Q: The target is a carboxymuconolactone decarboxylase family protein from Nocardiopsis.

Target sequence: MGSPRAQMAHHLPEAYTELARLSAVLDGVLDDGLHTLVKLRASVLNGCAFCVDMHTREALEAGTSPQRVALVAAWREAGGHFTEVERAVLAVVDALTRLDGDGLPDEVHDAAAAHLSEREMVALVTAVGLVNLYNRLGIGTGMTPPVR

Starting minibinder sequence: SKKEVIAEIEALFVKILAKLKALKKRLKNSKNKKKRKILSIADDFLEVIIMAHGEFQTSDAKAVAKDIDEGFKQFLENVLDFVENKLIKGANQ

Structure prediction before any mutation:
């Protein structure tokens, strides 16, 4: 463990309230179950241990089985453990989190858009951006999950 | 003293988290549109307070502490005021 890192709460405390307000804009637009998968999958991909711990607990509290939570890490090979719409959303999360040169491929966009309204699609894209921001804060400031 | 301010900050975190969790539990099954909006806001603030608390607990607060003690404390007092005077009071209406 190196030197303590600078903290957002010390230097930009109001940013936390603005992030909460941005989250509130999304409330009621994207299905809560889909939003949970977005947060958990992005956190796994980015390796934010604090975020994975937090969103795992949120998912379990909301009634998601431990098996489904674990399978988010390998959703492409999990078959029918995820619905067609959930798989389409998870593919969008992967594309927008990795951003590995193909942007959001038309095929990935269109598979999700077949199940979601335009308003829901915009909310999905925004939710991916927001959780990625939270992931970068957790990693960048050196957060670790508490021992339980 | 710095130890006292750090203890006050932890106490504020615990208080805010408890109030948000209690409000969430109180409103979980409501079908009232305003109460569902308050629930959603409470969920959003719960998430950011969990993040801020995690940041506080993983830092060496003493090593960085002087400016964080006062600014951070004021931030948490403002959040507590918002929770009490906008969210909880709003849910009572």
């Amino acid at each position: 463990m190196g030197s303590p890192r600078a903290q957002m709460a010390h230097h930009l405390p109001e940013a936390y309230t603005e992030l909460a307000r941005l989250s509130a804009v999304l409330d009621g637009v994207l299905d809560d179950g889909l939003h949970t998968l977005v947060k958990l999958r992005a956190s796994v991909l980015n390796g934010c241990a604090f975020c994975v711990d937090m969103h795992t607990r949120e998912a379990l509290e909301a009634g998601t089985s431990p098996q489904r939570v674990a399978l988010v890490a390998a959703w492409r090979e999990a078959g029918g453990h995820f619905t067609e719409v959930e798989r389409a959303v998870l593919a969008v999360v992967d594309a927008l989190t990795r951003l590995d040169g193909d942007g959001l491929p038309d095929e990935v966009h269109d598979a999700a858009a077949a199940h979601l309204s335009e308003r829901e699609m915009v909310a999905l894209v925004t939710a991916v951006g927001l959780v990625n921001l939270y992931n970068r804060l957790g990693i960048g400031t050196g957060m670790t999950p508490p021992v339980r | 003293s710095k130890k006292e301010v750090i203890a006050e900050i932890e106490a504020l975190f615990v208080k805010i988290l408890a109030k948000l969790k209690a409000l969430k539990k109180r409103l979980k099954n409501s079908k009232n549109k305003k109460k569902r909006k308050i629930l959603s806001i409470a969920d959003d603030f719960l998430e950011v307070i969990i993040m801020a608390h995690g940041e506080f607990q993983t830092s060496d607060a003493k090593a960085v502490a002087k400016d964080i003690d006062e600014g951070f404390k004021q931030f948490l007092e403002n959040v507590l005021d918002f929770v009490e005077n906008k969210l909880i009071k709003g849910a009572n209406q």

A: All structures and outcomes here are computed predictions, untested by experiment.

Q: In the first trial, would the binder's Phe75His variant bind less well than the parent sequence, the best design so far?

A: Yes, it is predicted to bind less well. Phe75, on helix 3, rests against the target's Pro13 and Tyr16. Histidine may be too polar for that patch, but the variant cannot be placed reliably on the target.

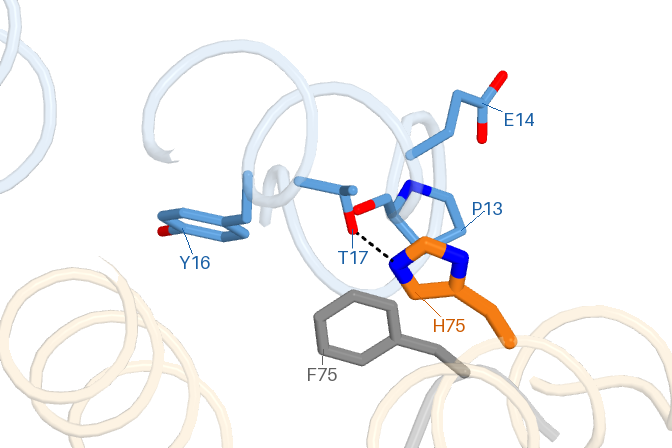
Phe75His near target Pro13 and Tyr16, with the old side chain gray, the new one orange and target residues blue. Only one of the repeated predictions is pictured each time, with dashes for its possible hydrogen bonds; only those that persist from model to model count as bonds in the text.

Q: Is Asp44Thr likely to strengthen binding?

A: No, it is predicted to be about neutral. On helix 2, threonine keeps contact with the target's Ala20 and Ser23, and trades a backbone hydrogen bond at Ala24 for one at Ala20. Removing a negative charge near target Asp27 brings no clear gain, so Asp44 stays.

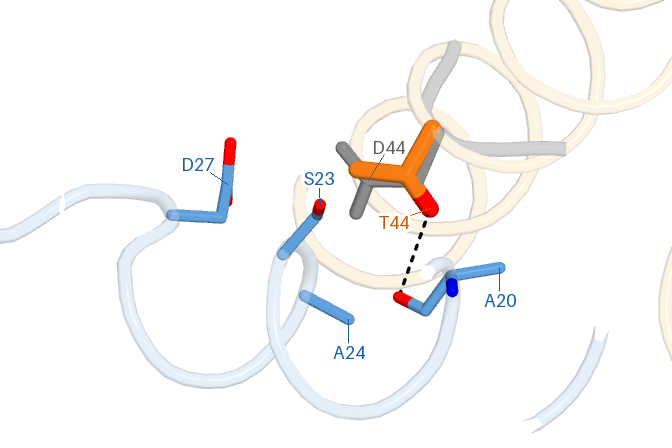
Asp44Thr beside target Ala20, Ser23, Ala24 and Asp27.

Q: Up, down or flat: how do Ser59Thr and Phe75Met together affect binding?

A: Down, in the prediction. In the parent sequence, loop residue Ser59 hydrogen-bonds to target Gln7, and Phe75 meets target Pro13 and Tyr16. The variant's placement is uncertain, and either mutation could be responsible.

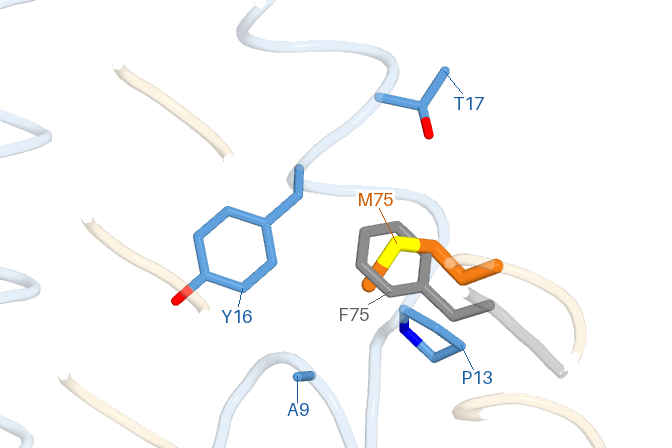
Phe75Met beside target Pro13, Tyr16 and Thr17.

Q: Do Ala52Leu and Glu55Pro make this a weaker binder?

A: Yes, weaker as modelled, with no dependable bound structure. Both sit on helix 2, where Ala52 touches target Tyr16 and Glu55 hydrogen-bonds to Tyr16 and the backbone of target Met8 and Ala9. Proline cannot make those bonds and tends to break helices, while leucine may crowd the site.

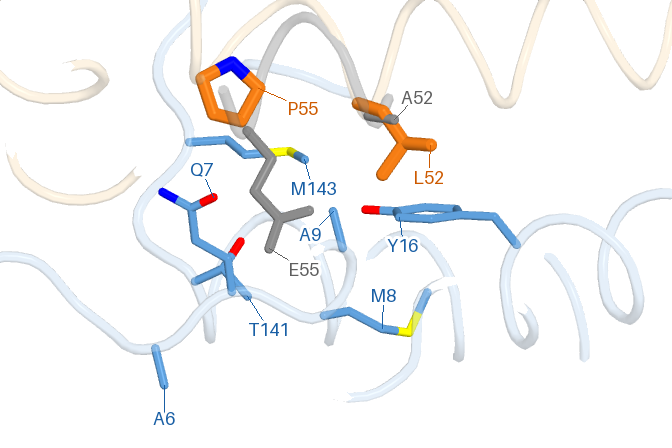
Glu55Pro and Ala52Leu laid onto the parent sequence's pose, near target Met8, Ala9 and Tyr16.

Q: Does Glu55Trp strengthen the binder's hold?

A: No, predicted binding gets weaker, and no reliable pose emerges. Tryptophan probably cannot replace glutamate's hydrogen bonds to target Met8, Ala9 and Tyr16.

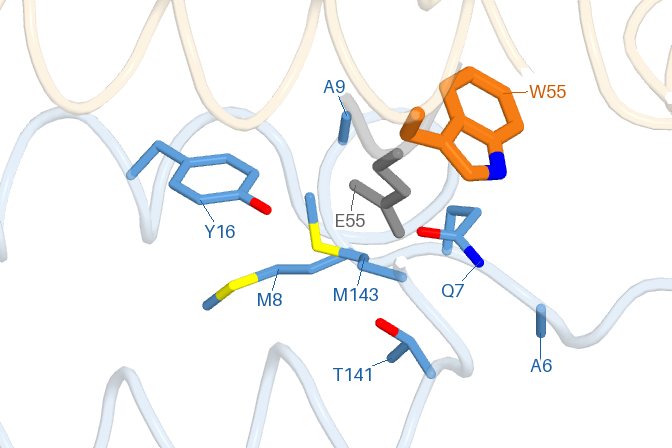
Glu55Trp among target Gln7, Met8, Ala9 and Tyr16.

Q: Would a variant with Ala52Trp and Phe72Tyr bind less well than the parent sequence?

A: Yes, that is the prediction. Ala52 normally meets target Tyr16, and Phe72, on helix 3, meets target Ala9. Tryptophan may be too bulky, but the new contacts are uncertain and the trial does not separate the mutations.

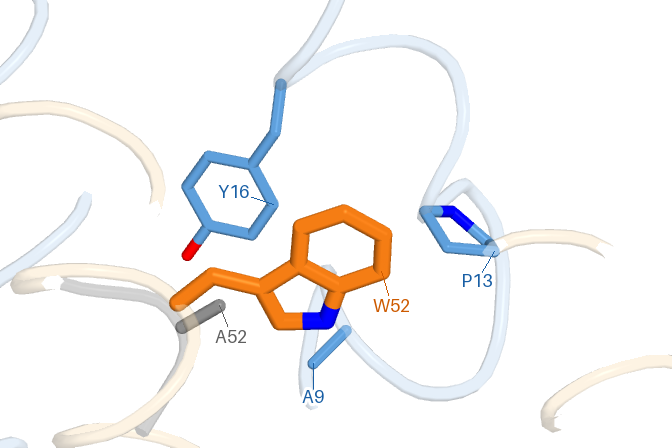
Ala52Trp near target Ala9, Pro13 and Tyr16.

Q: Is Val48Ala likely to strengthen binding?

A: Yes, it is expected to, and it joins the parent sequence. Val48, on helix 2, touches the target's Tyr16, Ala20 and Tyr134, whereas alanine keeps only Tyr16. Lost contacts do not explain a gain, though a smaller side chain may let the helix settle more comfortably.

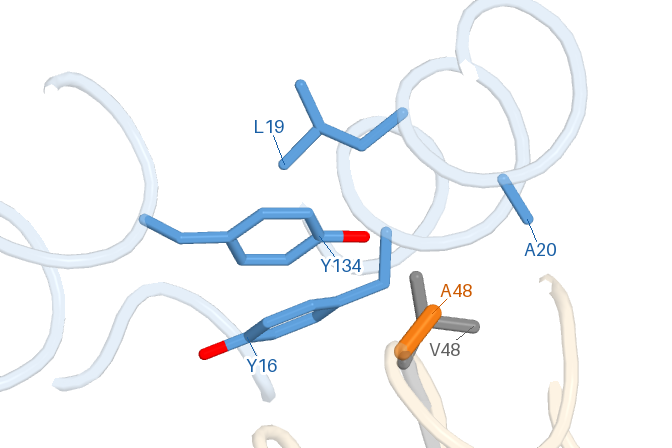
Val48Ala facing target Tyr16, Ala20 and Tyr134.

Q: Up, down or flat for Phe75Trp?

A: Up, as computed, so it is kept. Phe75 now lies against target Pro13, Glu14 and Thr17. Tryptophan covers Pro13, Glu14 and Tyr16 and hydrogen-bonds to Thr17, suggesting that this patch suits a broad ring with a hydrogen bond donor.

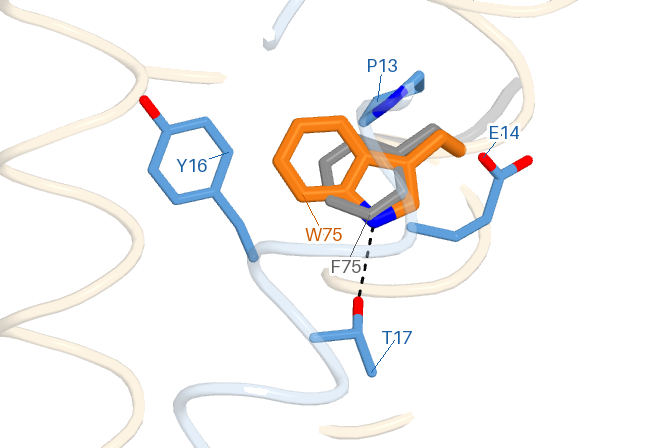
Phe75Trp beside target Pro13, Glu14, Tyr16 and Thr17.

Q: Does Asp44Gly make this a weaker binder?

A: No, a stronger one by prediction, and it carries forward. Glycine only grazes target Ala20, Ser23 and Ala24, while the binder's Glu47 gains a hydrogen bond to target Ser23 and contact with Tyr134. Threonine also removed the charge, without benefit, so small size probably matters.

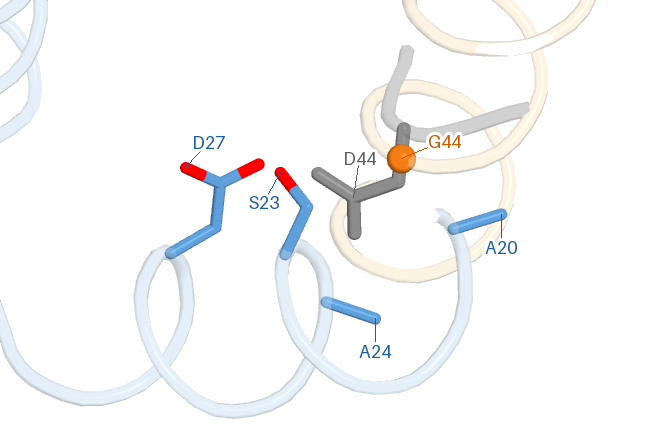
Asp44Gly beside target Ala20, Ser23, Ala24 and Asp27.

Q: Does Met51Trp strengthen the binder's hold?

A: No, modelled binding weakens. Met51, on helix 2, nestles among target Tyr16, Phe50, Met54, Tyr134 and Met143. Tryptophan keeps these and adds Cys51, but binder Glu55 and Thr58 lose contact with target Thr141 and Met143, respectively. The rigid ring may displace that end of the helix.

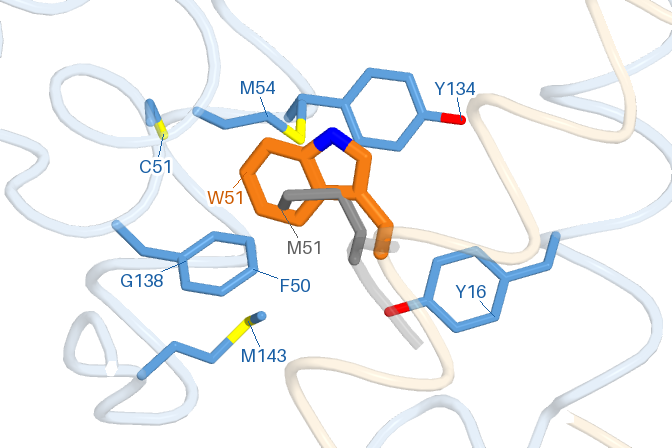
Met51Trp among target Phe50, Cys51, Met54 and Tyr134.

Q: Would the Asp43Lys variant bind less well than the parent sequence?

A: No, it is predicted to bind better, and it is kept. Asp43, on helix 2, sits near the like charge of target Asp27. Lysine forms salt bridges with target Asp27 and Asp32, plausibly turning repulsion into attraction.

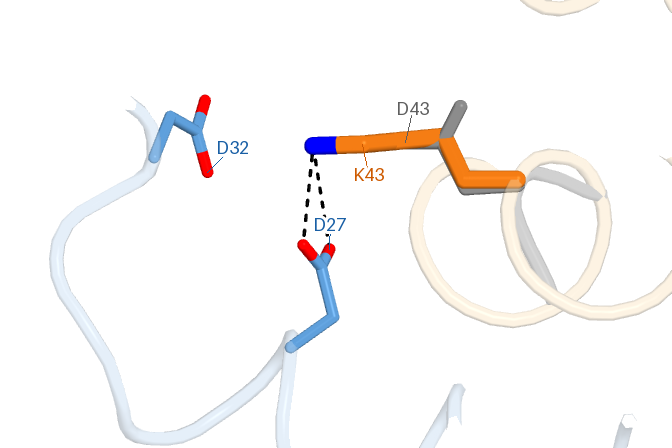
Asp43Lys near target Asp27 and Asp32.

Q: Is Ala52Gly likely to strengthen binding?

A: No, predicted binding is far weaker. Without alanine's methyl group, the residue hardly reaches target Tyr16, and binder Glu47 loses its salt bridge to target Lys39. Glycine may both leave a gap and loosen the helix here.

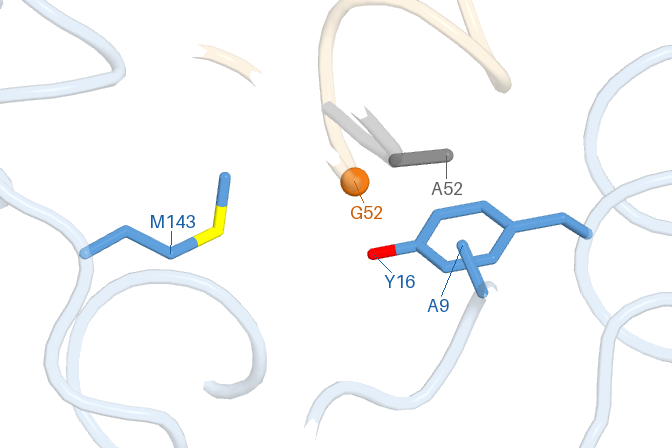
Ala52Gly near target Ala9, Tyr16 and Met143.

Q: Up, down or flat for Ala48Trp?

A: Down, as modelled. Tryptophan reaches beyond target Tyr16 and Ala20 to Leu19, Leu130, Leu133 and Leu137, but binder Met51 loses target Phe50 and Met54. As with valine, extra bulk seems to spoil the overall fit despite adding contacts.

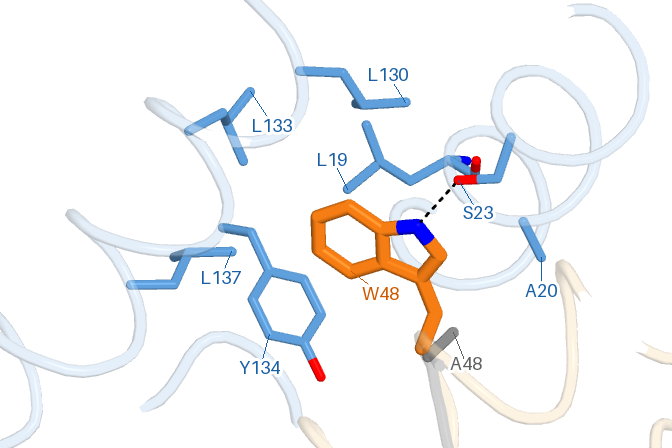
Ala48Trp among target Leu19, Leu130, Leu133 and Leu137.

Q: Do Asp69Leu and Phe72Tyr make this a weaker binder?

A: No, a stronger one in the prediction, and both are kept. On helix 3, Asp69 only brushes target His10 and leucine finds no steady partner, while Tyr72 touches target Ala9 as phenylalanine does. Elsewhere, binder Thr58 gains a hydrogen bond to target Gln7 and other contacts shift. None of this clearly explains the gain or credits either mutation.

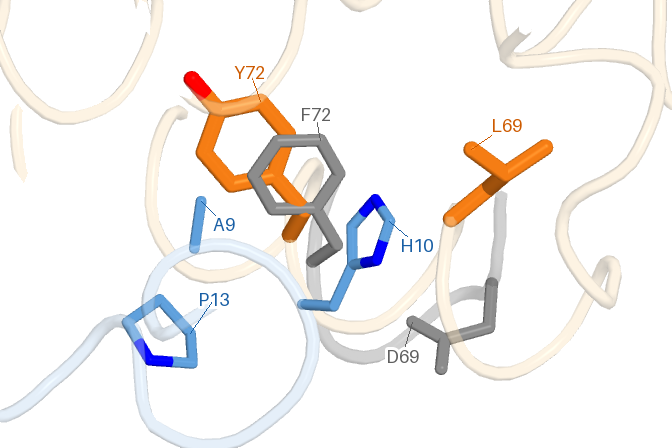
Phe72Tyr and Asp69Leu with target Ala9, His10 and Pro13.

Q: Does Glu55Leu strengthen the binder's hold?

A: No, computed binding gets weaker. Leucine retains much of glutamate's packing but loses the hydrogen bonds to target Gln7, Met8, Ala9 and Tyr16. That polar network appears to matter more than filling the space.

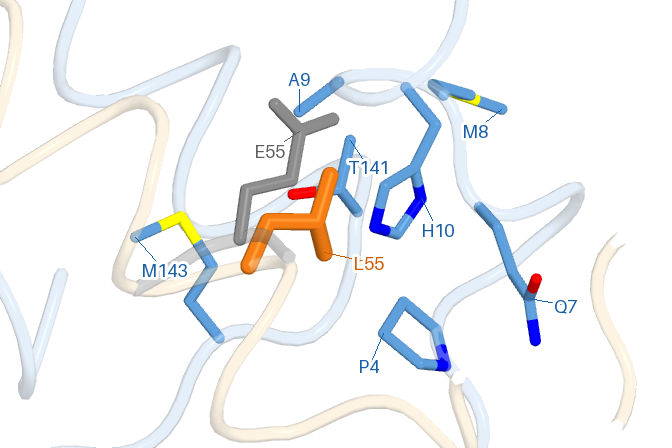
Glu55Leu among target Gln7, Met8, Ala9 and Met143.

Q: Would the Lys43Phe variant bind less well than the parent sequence?

A: Yes, it is expected to. Phenylalanine touches target Glu58 and gives up the salt bridges to Asp27 and Asp32, which supports a preference for positive charge here.

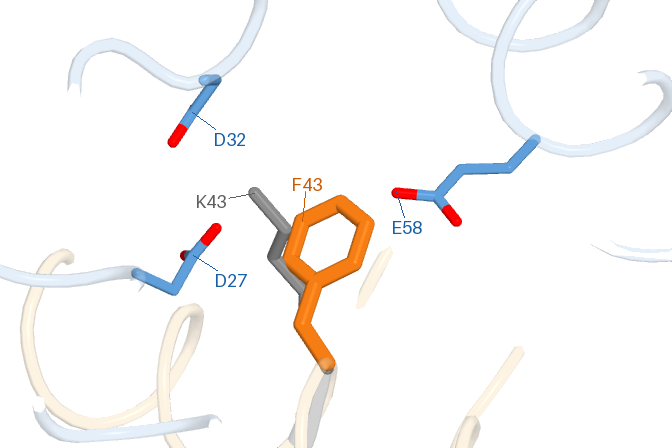
Lys43Phe with target Asp27, Asp32 and Glu58.

Q: Is Ile68Arg likely to strengthen binding?

A: No, it is predicted to weaken it. Ile68, on helix 3, leans on target His10, while arginine hydrogen-bonds to His11 instead. Binder Arg36 loses its salt bridge to target Asp32, and binder Glu55 and Thr58 lose hydrogen bonds to target Gln7, which may outweigh the new bond.

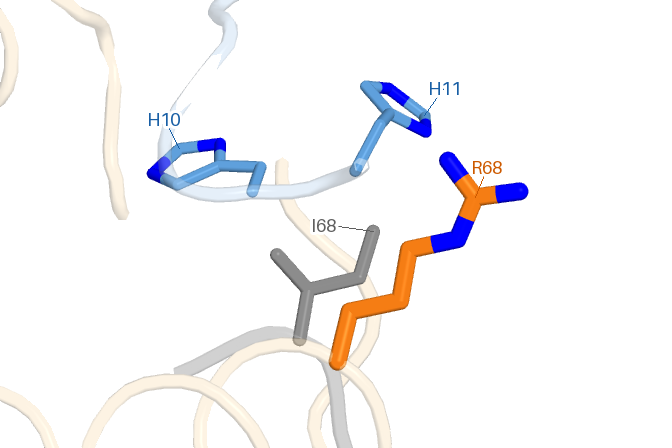
Ile68Arg beside target His10 and His11.

Q: Which design is best overall?

A: The one carrying Asp43Lys, Asp44Gly, Val48Ala, Asp69Leu, Phe72Tyr and Phe75Trp. It is predicted to bind far better than the start, with a confidently modelled interface.

Its sequence: SKKEVIAEIEALFVKILAKLKALKKRLKNSKNKKKRKILSIAKGFLEAIIMAHGEFQTSDAKAVAKDILEGYKQWLENVLDFVENKLIKGANQ

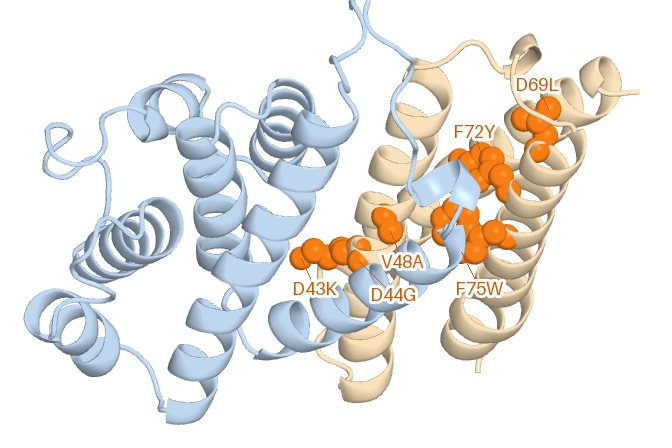
The final complex, with the target pale blue, the binder pale orange and side chains that differ from the start as orange spheres.

Q: What does this target want from a binder?

A: Along binder helix 2, the predictions favor small residues facing the target's Tyr16 to Ala24 stretch: glycine at 44 and alanine at 48 and 52. Around them, they favor flexible Met51 in the hydrophobic pocket, Glu55 hydrogen-bonding to the target's backbone and Tyr16, and positive Lys43 beside target Asp27 and Asp32. On helix 3, they favor a broad aromatic Trp75 and a nonpolar Ile68, with Leu69 and Tyr72 supported only as a pair.

They argue against extra bulk at binder positions 48 and 51, negative charge at 43, nonpolar replacements for Lys43 or Glu55, and especially glycine at 52.